Tuning a helical minibinder against a DUF4411 family protein

The target is a DUF4411 family protein, or possibly one domain of it. Its site is mostly helical, with a few loop residues, and mixes hydrophobic, polar and charged side chains.

Target sequence: MAKKIYCIDTSALIAAWYERYKPNRFPKLWDQLDQLVTDGRLVSSTLVLRECNKQRSEELHGWLKPREAMFISPDEAVQLQVDHIVNTYTGLVSAGKQKFQADPFVIALAKVNSYTVITEETGIGSLGKIPGVCNHMKVECINLMQLIDEEDWVLG

The starting 78-residue minibinder: MTKEEILALFLRNVGMTLDLMANRRRHFPAEDARAVREGQDSPGERAARRAEQNRVLQFHLSFIENDRRDYRRDMAAA

Structure prediction before any mutation:
Amino acid sequence: MAKKIYCIDTSALIAAWYERYKPNRFPKLWDQLDQLVTDGRLVSSTLVLRECNKQRSEELHGWLKPREAMFISPDEAVQLQVDHIVNTYTGLVSAGKQKFQADPFVIALAKVNSYTVITEETGIGSLGKIPGVCNHMKVECINLMQLIDEEDWVLG
Amino acid sequence: MTKEEILALFLRNVGMTLDLMANRRRHFPAEDARAVREGQDSPGERAARRAEQNRVLQFHLSFIENDRRDYRRDMAAA
Repeated sequence: MAKKIYCIDTSALIAAWYERYKPNRFPKLWDQLDQLVTDGRLVSSTLVLRECNKQRSEELHGWLKPREAMFISPDEAVQLQVDHIVNTYTGLVSAGKQKFQADPFVIALAKVNSYTVITEETGIGSLGKIPGVCNHMKVECINLMQLIDEEDWVLG
Repeated sequence: MTKEEILALFLRNVGMTLDLMANRRRHFPAEDARAVREGQDSPGERAARRAEQNRVLQFHLSFIENDRRDYRRDMAAA
């Protein structure tokens, strides 16, 4: 059975780096994420990189810069899936929410390629949230703790 | 960031958005032709398809508005 490939969203990268899994306290997590990137098993959309670059480039950007190959430009299939998401899940993209603009691109990339979405967003019952949209579209969606469990990592 | 880096980031992001929009616009004629061939081009169906196409373009245009806002904020702080 082929190993899973994960597609990580902006919320997970930012929350992990700056809040929940800071590298100075969880260095082994970032080593394991680096190994996934090296193995071709952790990817995201170039739209996520665009958003991370706006969040102050020297910290998270410094980790991402040598790993830019993990970010995939939307091809035609992904763009068509983004169109579907934008027109179907209007609550996900509506004005007035604190939403990352890359969210539809993350879900679309995962749907087209059968990747598992990694997000720290919650709300599996909400079509205004990544977990809810993923559930409705039958895209597997996990958080970082669930990734640790899935890969059977020991970080301590 | 320096003012030069802020401008470069803004121009790169706008360019990416314009490329995405151009690619989508390039495919609208084929979508229209398919709808006609499949008998899905009544006046109501055509209006709905146009609205969906426009919504997609407006979604991308919102990136440019956000980029402009971020550019102005960052330049003022630089």

All structures and binding effects here are computed, and none has been tested experimentally. Each mutant is made from the running best, initially the starting design.

In the binder, His27Asn changes a helix 1 residue that touches and hydrogen-bonds to target Glu76, and Val56Asn a helix 2 residue resting against target Asp83. On a quick pass, the pair seems binding-neutral in prediction and is not kept. Each asparagine hydrogen-bonds to its respective acid, but binder Asn23 loses its bond to target Gln79, so gains and losses may cancel.

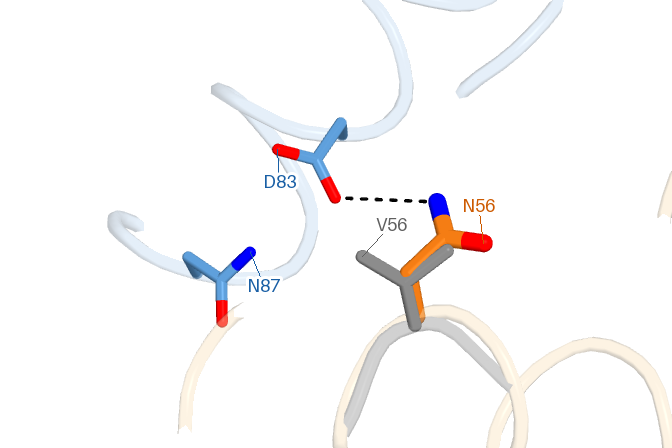
Val56Asn near target Asp83 and Asn87, with the old side chain gray, the new one orange and target residues blue. The close-ups each come from a single predicted structure, whose polar contacts are dashed; only those that persist from model to model count as bonds in the text.

Arg24Tyr replaces a salt bridge partner of target Asp83. With it come Phe59Leu, whose original ring lies against target Val86, Val93, Pro104 and Phe105, and Phe63Tyr, whose original ring meets target Leu47, Arg50, Gln101 and Phe105. This mutant vs. the running best: predicted far weaker, and dropped. No reliable binding arrangement emerges. Disturbed hydrophobic packing is plausible, though no single substitution can be blamed.

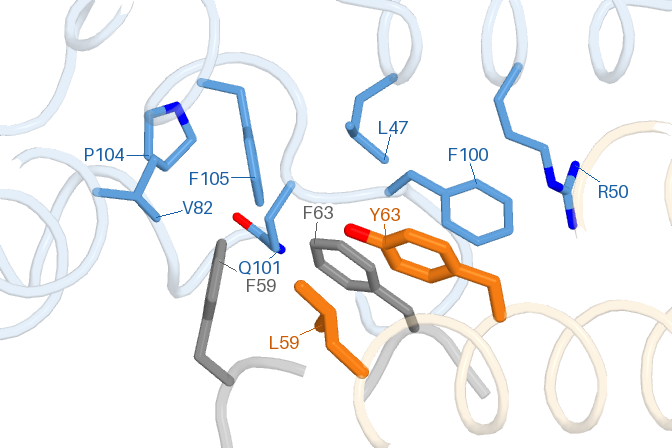
Phe63Tyr and Phe59Leu with target Leu47, Arg50, Pro104 and Phe105.

His27Asn, at the contact with target Glu76, returns with Asp67Tyr, which replaces an acid paired with target Arg50 and Lys54. Seemingly, the mutant's predicted affinity is far lower than that of the running best, so it is discarded. It cannot be placed confidently on the target. Since Asn27 was tolerated earlier, losing the carboxylate is the likelier cause.

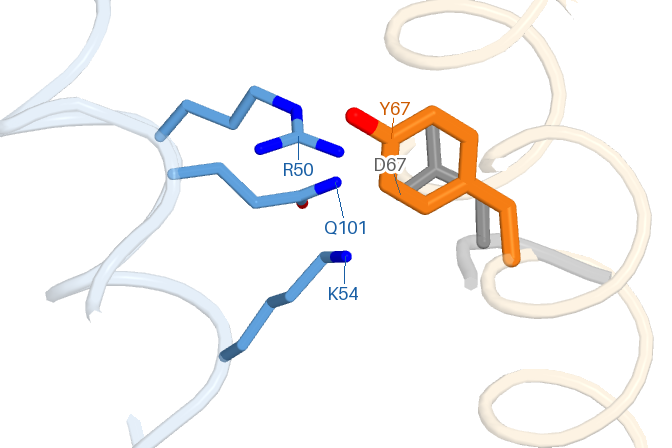
Asp67Tyr laid onto the earlier design's pose, beside target Arg50, Lys54 and Gln101.

Arg24Asn and Phe59Val alter the bridge to target Asp83 and the ring on the hydrophobic patch, while Ser62Asn changes a residue grazing target Gln101. If these were made, binding would be expected to suffer badly, so none is kept. The binding geometry is uncertain, but valine probably cannot fill the ring's space.

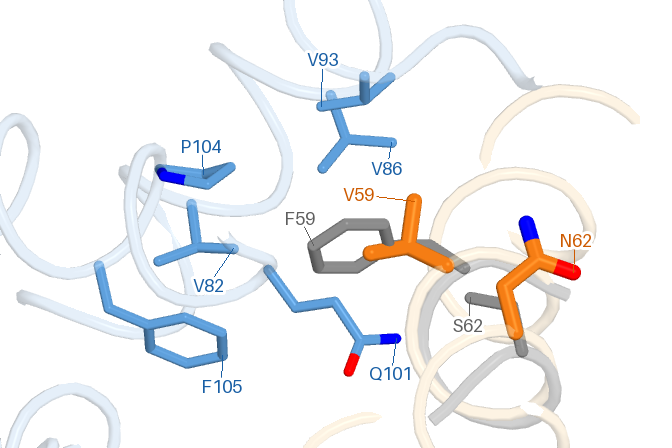
Phe59Val and Ser62Asn overlaid on the earlier pose, with target Val86, Val93, Gln101 and Phe105.

Glu31Phe removes an acid sitting near the like-charged target Asp83, and Phe63His changes the ring against target Leu47 and Phe105. Predicted binding after both: sharply reduced, and the mutant is dropped. Binder Phe31 meets target Glu76, Gln79 and Leu80, and binder His63 hydrogen-bonds to target Arg50. However, the binder shifts and its Met16 and Leu20 lose packing, which may outweigh any relief of charge repulsion.

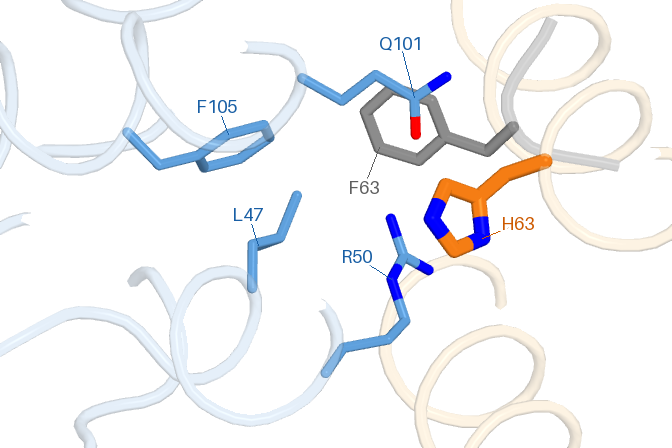
Phe63His among target Leu47, Arg50, Gln101 and Phe105.

Phe59Tyr adds a hydroxyl to the ring on the hydrophobic patch, and Asn66Asp charges a residue touching target Gln101. Relative to the running best, they make the modelled interaction far weaker and are left behind. There is no dependable pose to inspect, although burying a hydroxyl among nonpolar groups could be costly.

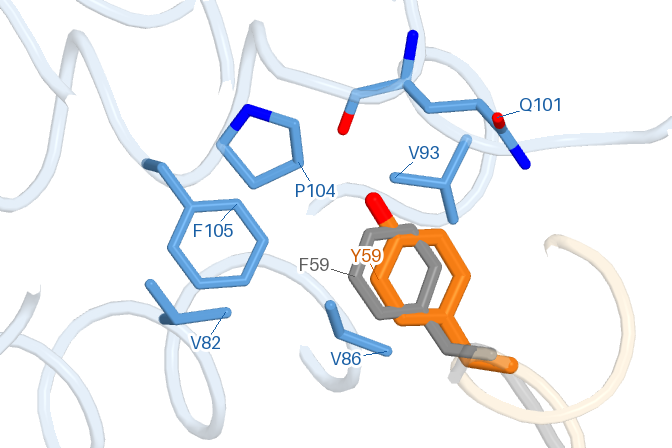
Phe59Tyr superposed on the earlier pose, with target Val86, Val93, Pro104 and Phe105.

Asn23Ser shortens a hydrogen-bond partner of target Gln79, and His60Tyr enlarges a residue that only brushes target Phe105. A quick pass predicts that the pair helps binding, making this the running best. Binder Ser23 keeps the bond, while Tyr60 leans on target Phe105 and also bonds to Gln79. Binder Ser62 gains hydrogen bonds to target Gln101. Fuller aromatic packing may contribute, but neither substitution is tested alone.

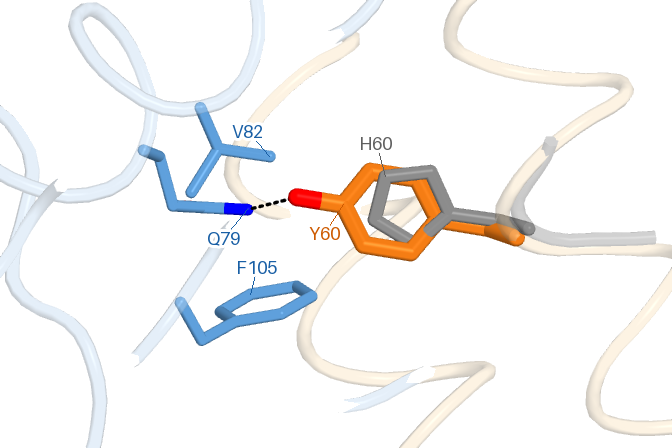
His60Tyr with target Gln79, Val82 and Phe105.

Met16Gln changes a residue lying against target Thr46 and Leu47, Glu52Lys one against target Asn87, and Arg68Thr one without a lasting contact. The trio vs. the running best: predicted stronger, and all are carried forward. Binder Gln16 hydrogen-bonds to target Thr46, and Lys52 adds a backbone-mediated bond with target Asn87. These polar partners may explain the shared gain.

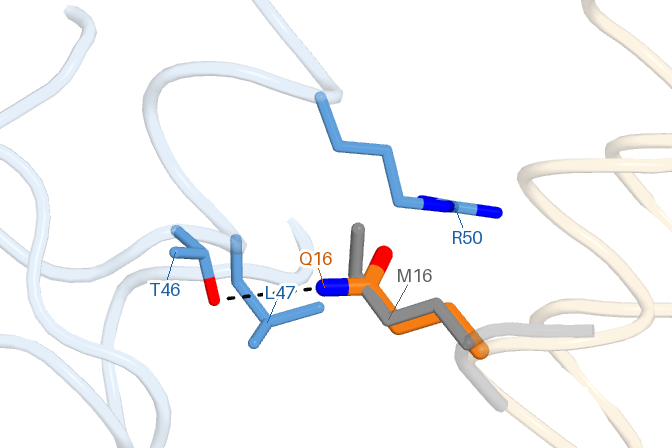
Met16Gln beside target Thr46, Leu47 and Arg50.

Leu20Lys replaces a leucine nestled among target Leu47, Pro74, Gln79 and Phe105, while Arg55Leu replaces a hydrogen-bond partner of target Asn87. Seemingly, computed affinity is far below that of the running best, which stays. Binder Leu55 still contacts target Asn87, but binder Lys20 hardly engages the site and Ser23 loses its bond. A charge probably suits this largely nonpolar spot poorly.

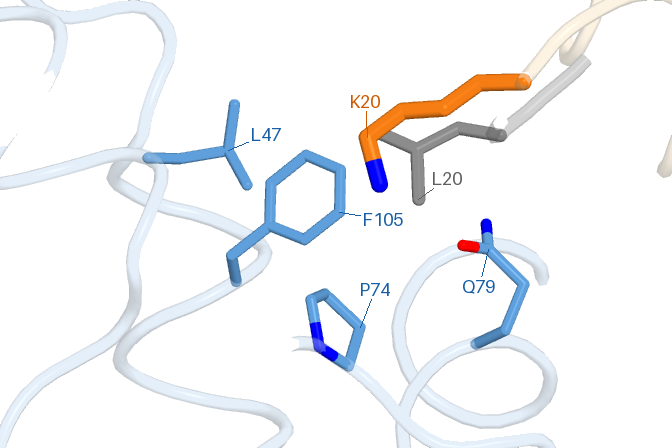
Leu20Lys with target Leu47, Pro74, Gln79 and Phe105.

Gln16Lys replaces the partner of target Thr46, Phe63His the ring against target Arg50, Gln101 and Phe105, and Arg73Ala a residue with no stable contact. If these were made, predicted binding would be essentially untouched, so the running best stands. Binder Lys16 merely skims target Arg50, binder His63 bonds to the backbone of target Gln101, and binder Phe59 picks up target Val82. Histidine at 63 is thus tolerable in this setting and may not explain the earlier loss alongside Glu31Phe.

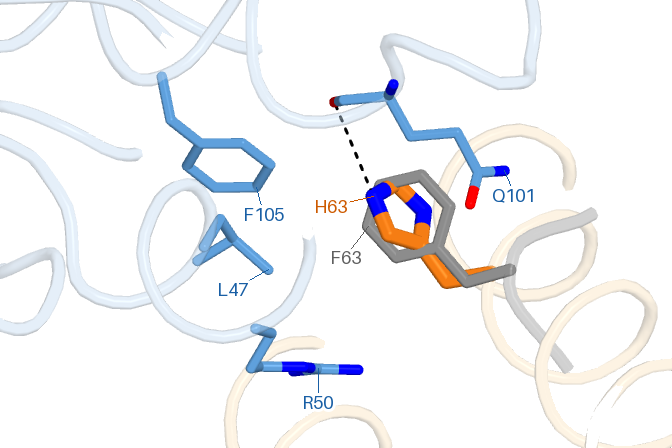
Phe63His near target Leu47, Arg50, Gln101 and Phe105.

Gln16Pro, Arg24Tyr and Arg55Pro replace the polar partners of target Thr46, Asp83 and Asn87, respectively. Modelled binding afterward: greatly reduced, and nothing is kept. Binder Tyr24 hydrogen-bonds to target Asp83, but the binder's Pro16 and Lys52 lose their contacts and Pro55 retains only packing. A proline in each helix likely strains the backbone.

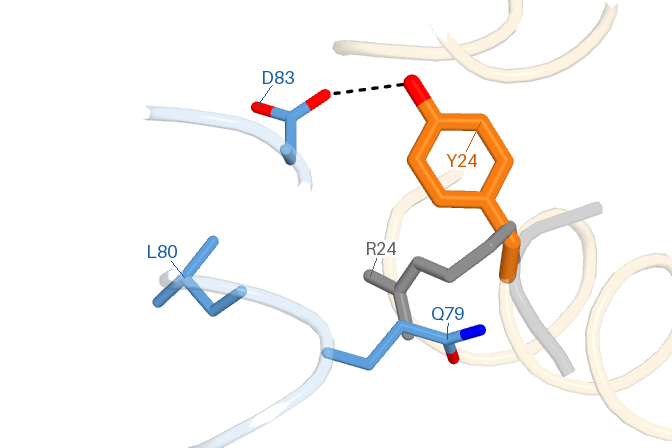
Arg24Tyr with target Gln79, Leu80 and Asp83.

Lys52Asn changes a contact with target Asn87, and Arg69Asp reverses a charge just reaching target Lys97. Relative to the running best, they make the predicted interaction neither stronger nor weaker and are not adopted. Binder Asp69 has no regular partner, while Asn52 preserves the packing and backbone bond, suggesting that position 52 needs no positive charge.

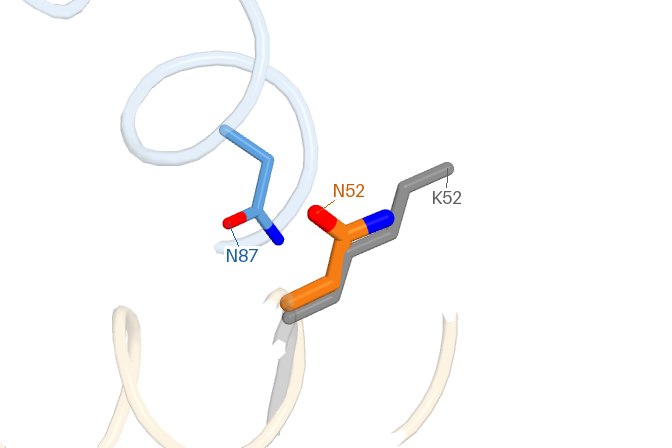
Lys52Asn beside target Asn87.

Arg69Ala trims that marginal neighbor of target Lys97, and Tyr71Phe alters a residue without a consistent contact. On a quick pass, the computed effect seems neutral, and the running best remains. Neither new side chain settles against the target, which fits a peripheral role.

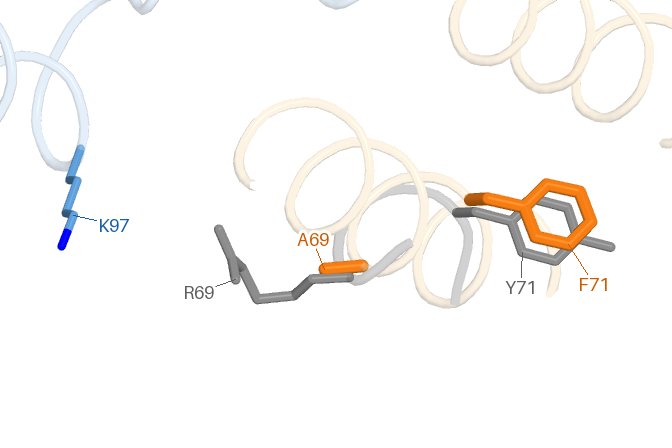
Arg69Ala and Tyr71Phe with target Lys97.

Tyr60Phe removes the hydroxyl from a ring on target Phe105, and Arg69Pro again changes the neighbor of target Lys97. This pair vs. the running best: predicted much weaker, and discarded. Binder Phe60 touches target Val82, Val86 and Phe105, but in a different pose. Position 69 accepted aspartate and alanine, so helix disruption by proline is plausible, though the missing hydroxyl could also matter.

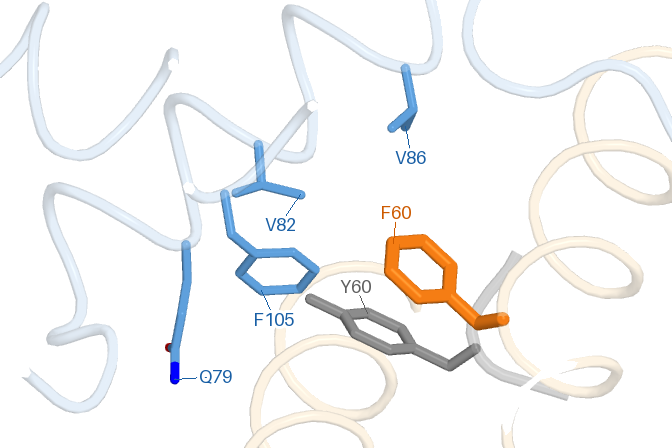
Tyr60Phe among target Gln79, Val82, Val86 and Phe105.

Arg12Ala and Asp32Asn neutralize two helix 1 residues, neither in steady contact with the target. Seemingly, predicted affinity is higher than that of the running best, and both are carried forward. They stay off the interface, yet binder Gln16 gains packing with target Leu47 and a bond to Arg50, and binder Arg24 bonds to target Gln79. The effect looks indirect, and the contacts do not reveal its cause.

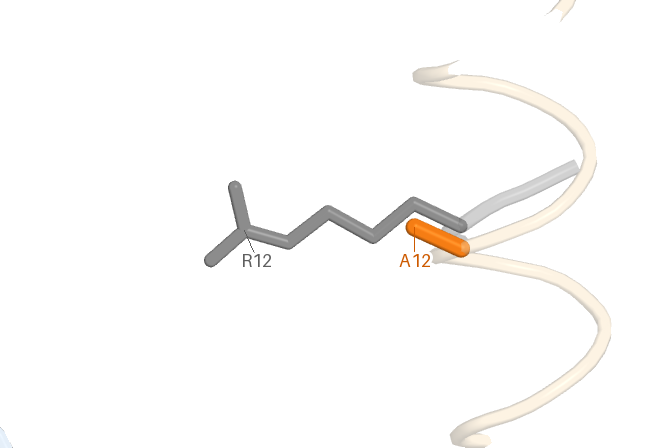
Arg12Ala, with no target residue close enough to draw.

Asn13Leu changes a residue that touches target Arg50 and shares a backbone bond with it, while Asp70Asn neutralizes a salt bridge partner of target Lys54. If both were made, binding would be expected to weaken, so they are dropped. Binder Leu13 keeps those contacts and reaches target Lys54, but binder Asn70 scarcely meets that lysine, and binder Gln16 loses target Thr46 and Leu47. The lost charge pair may be part of the cost.

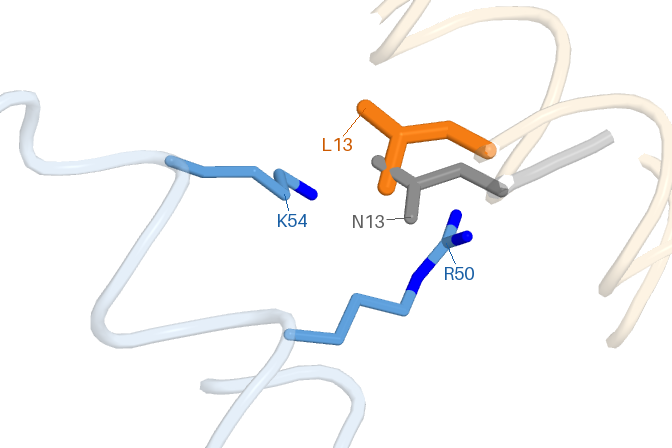
Asn13Leu with target Arg50 and Lys54.

The overall best carries Arg12Ala, Met16Gln, Asn23Ser, Asp32Asn, Glu52Lys, His60Tyr and Arg68Thr. It is predicted to bind far better than the start, with a confidently modelled interface.

Its sequence: MTKEEILALFLANVGQTLDLMASRRRHFPAENARAVREGQDSPGERAARRAKQNRVLQFYLSFIENDTRDYRRDMAAA

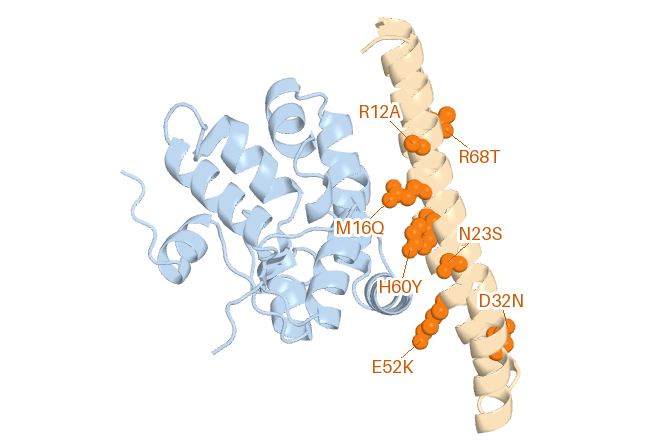
The whole final complex, with the target pale blue, the binder pale orange and side chains that differ from the start as orange spheres.

For this target, the predictions favor a hydrophobic center of binder Leu20, Phe59, Tyr60 and Phe63 around target Phe105, with histidine tolerated at 63 in one combination. Around it, they favor complementary charges: binder Asp67 and Asp70 facing the target's Arg50 and Lys54 patch, and binder Arg24 facing target Asp83. Polar binder residues complete the rim, with Gln16 at target Thr46, Ser23 at target Gln79, positions 52 and 55 at target Asn87, and Ser62 and Asn66 at target Gln101. Although the substitutions came in groups, the predictions argue against replacing binder Phe59, charging position 20, removing the acids at 67 and 70, or putting proline into either helix.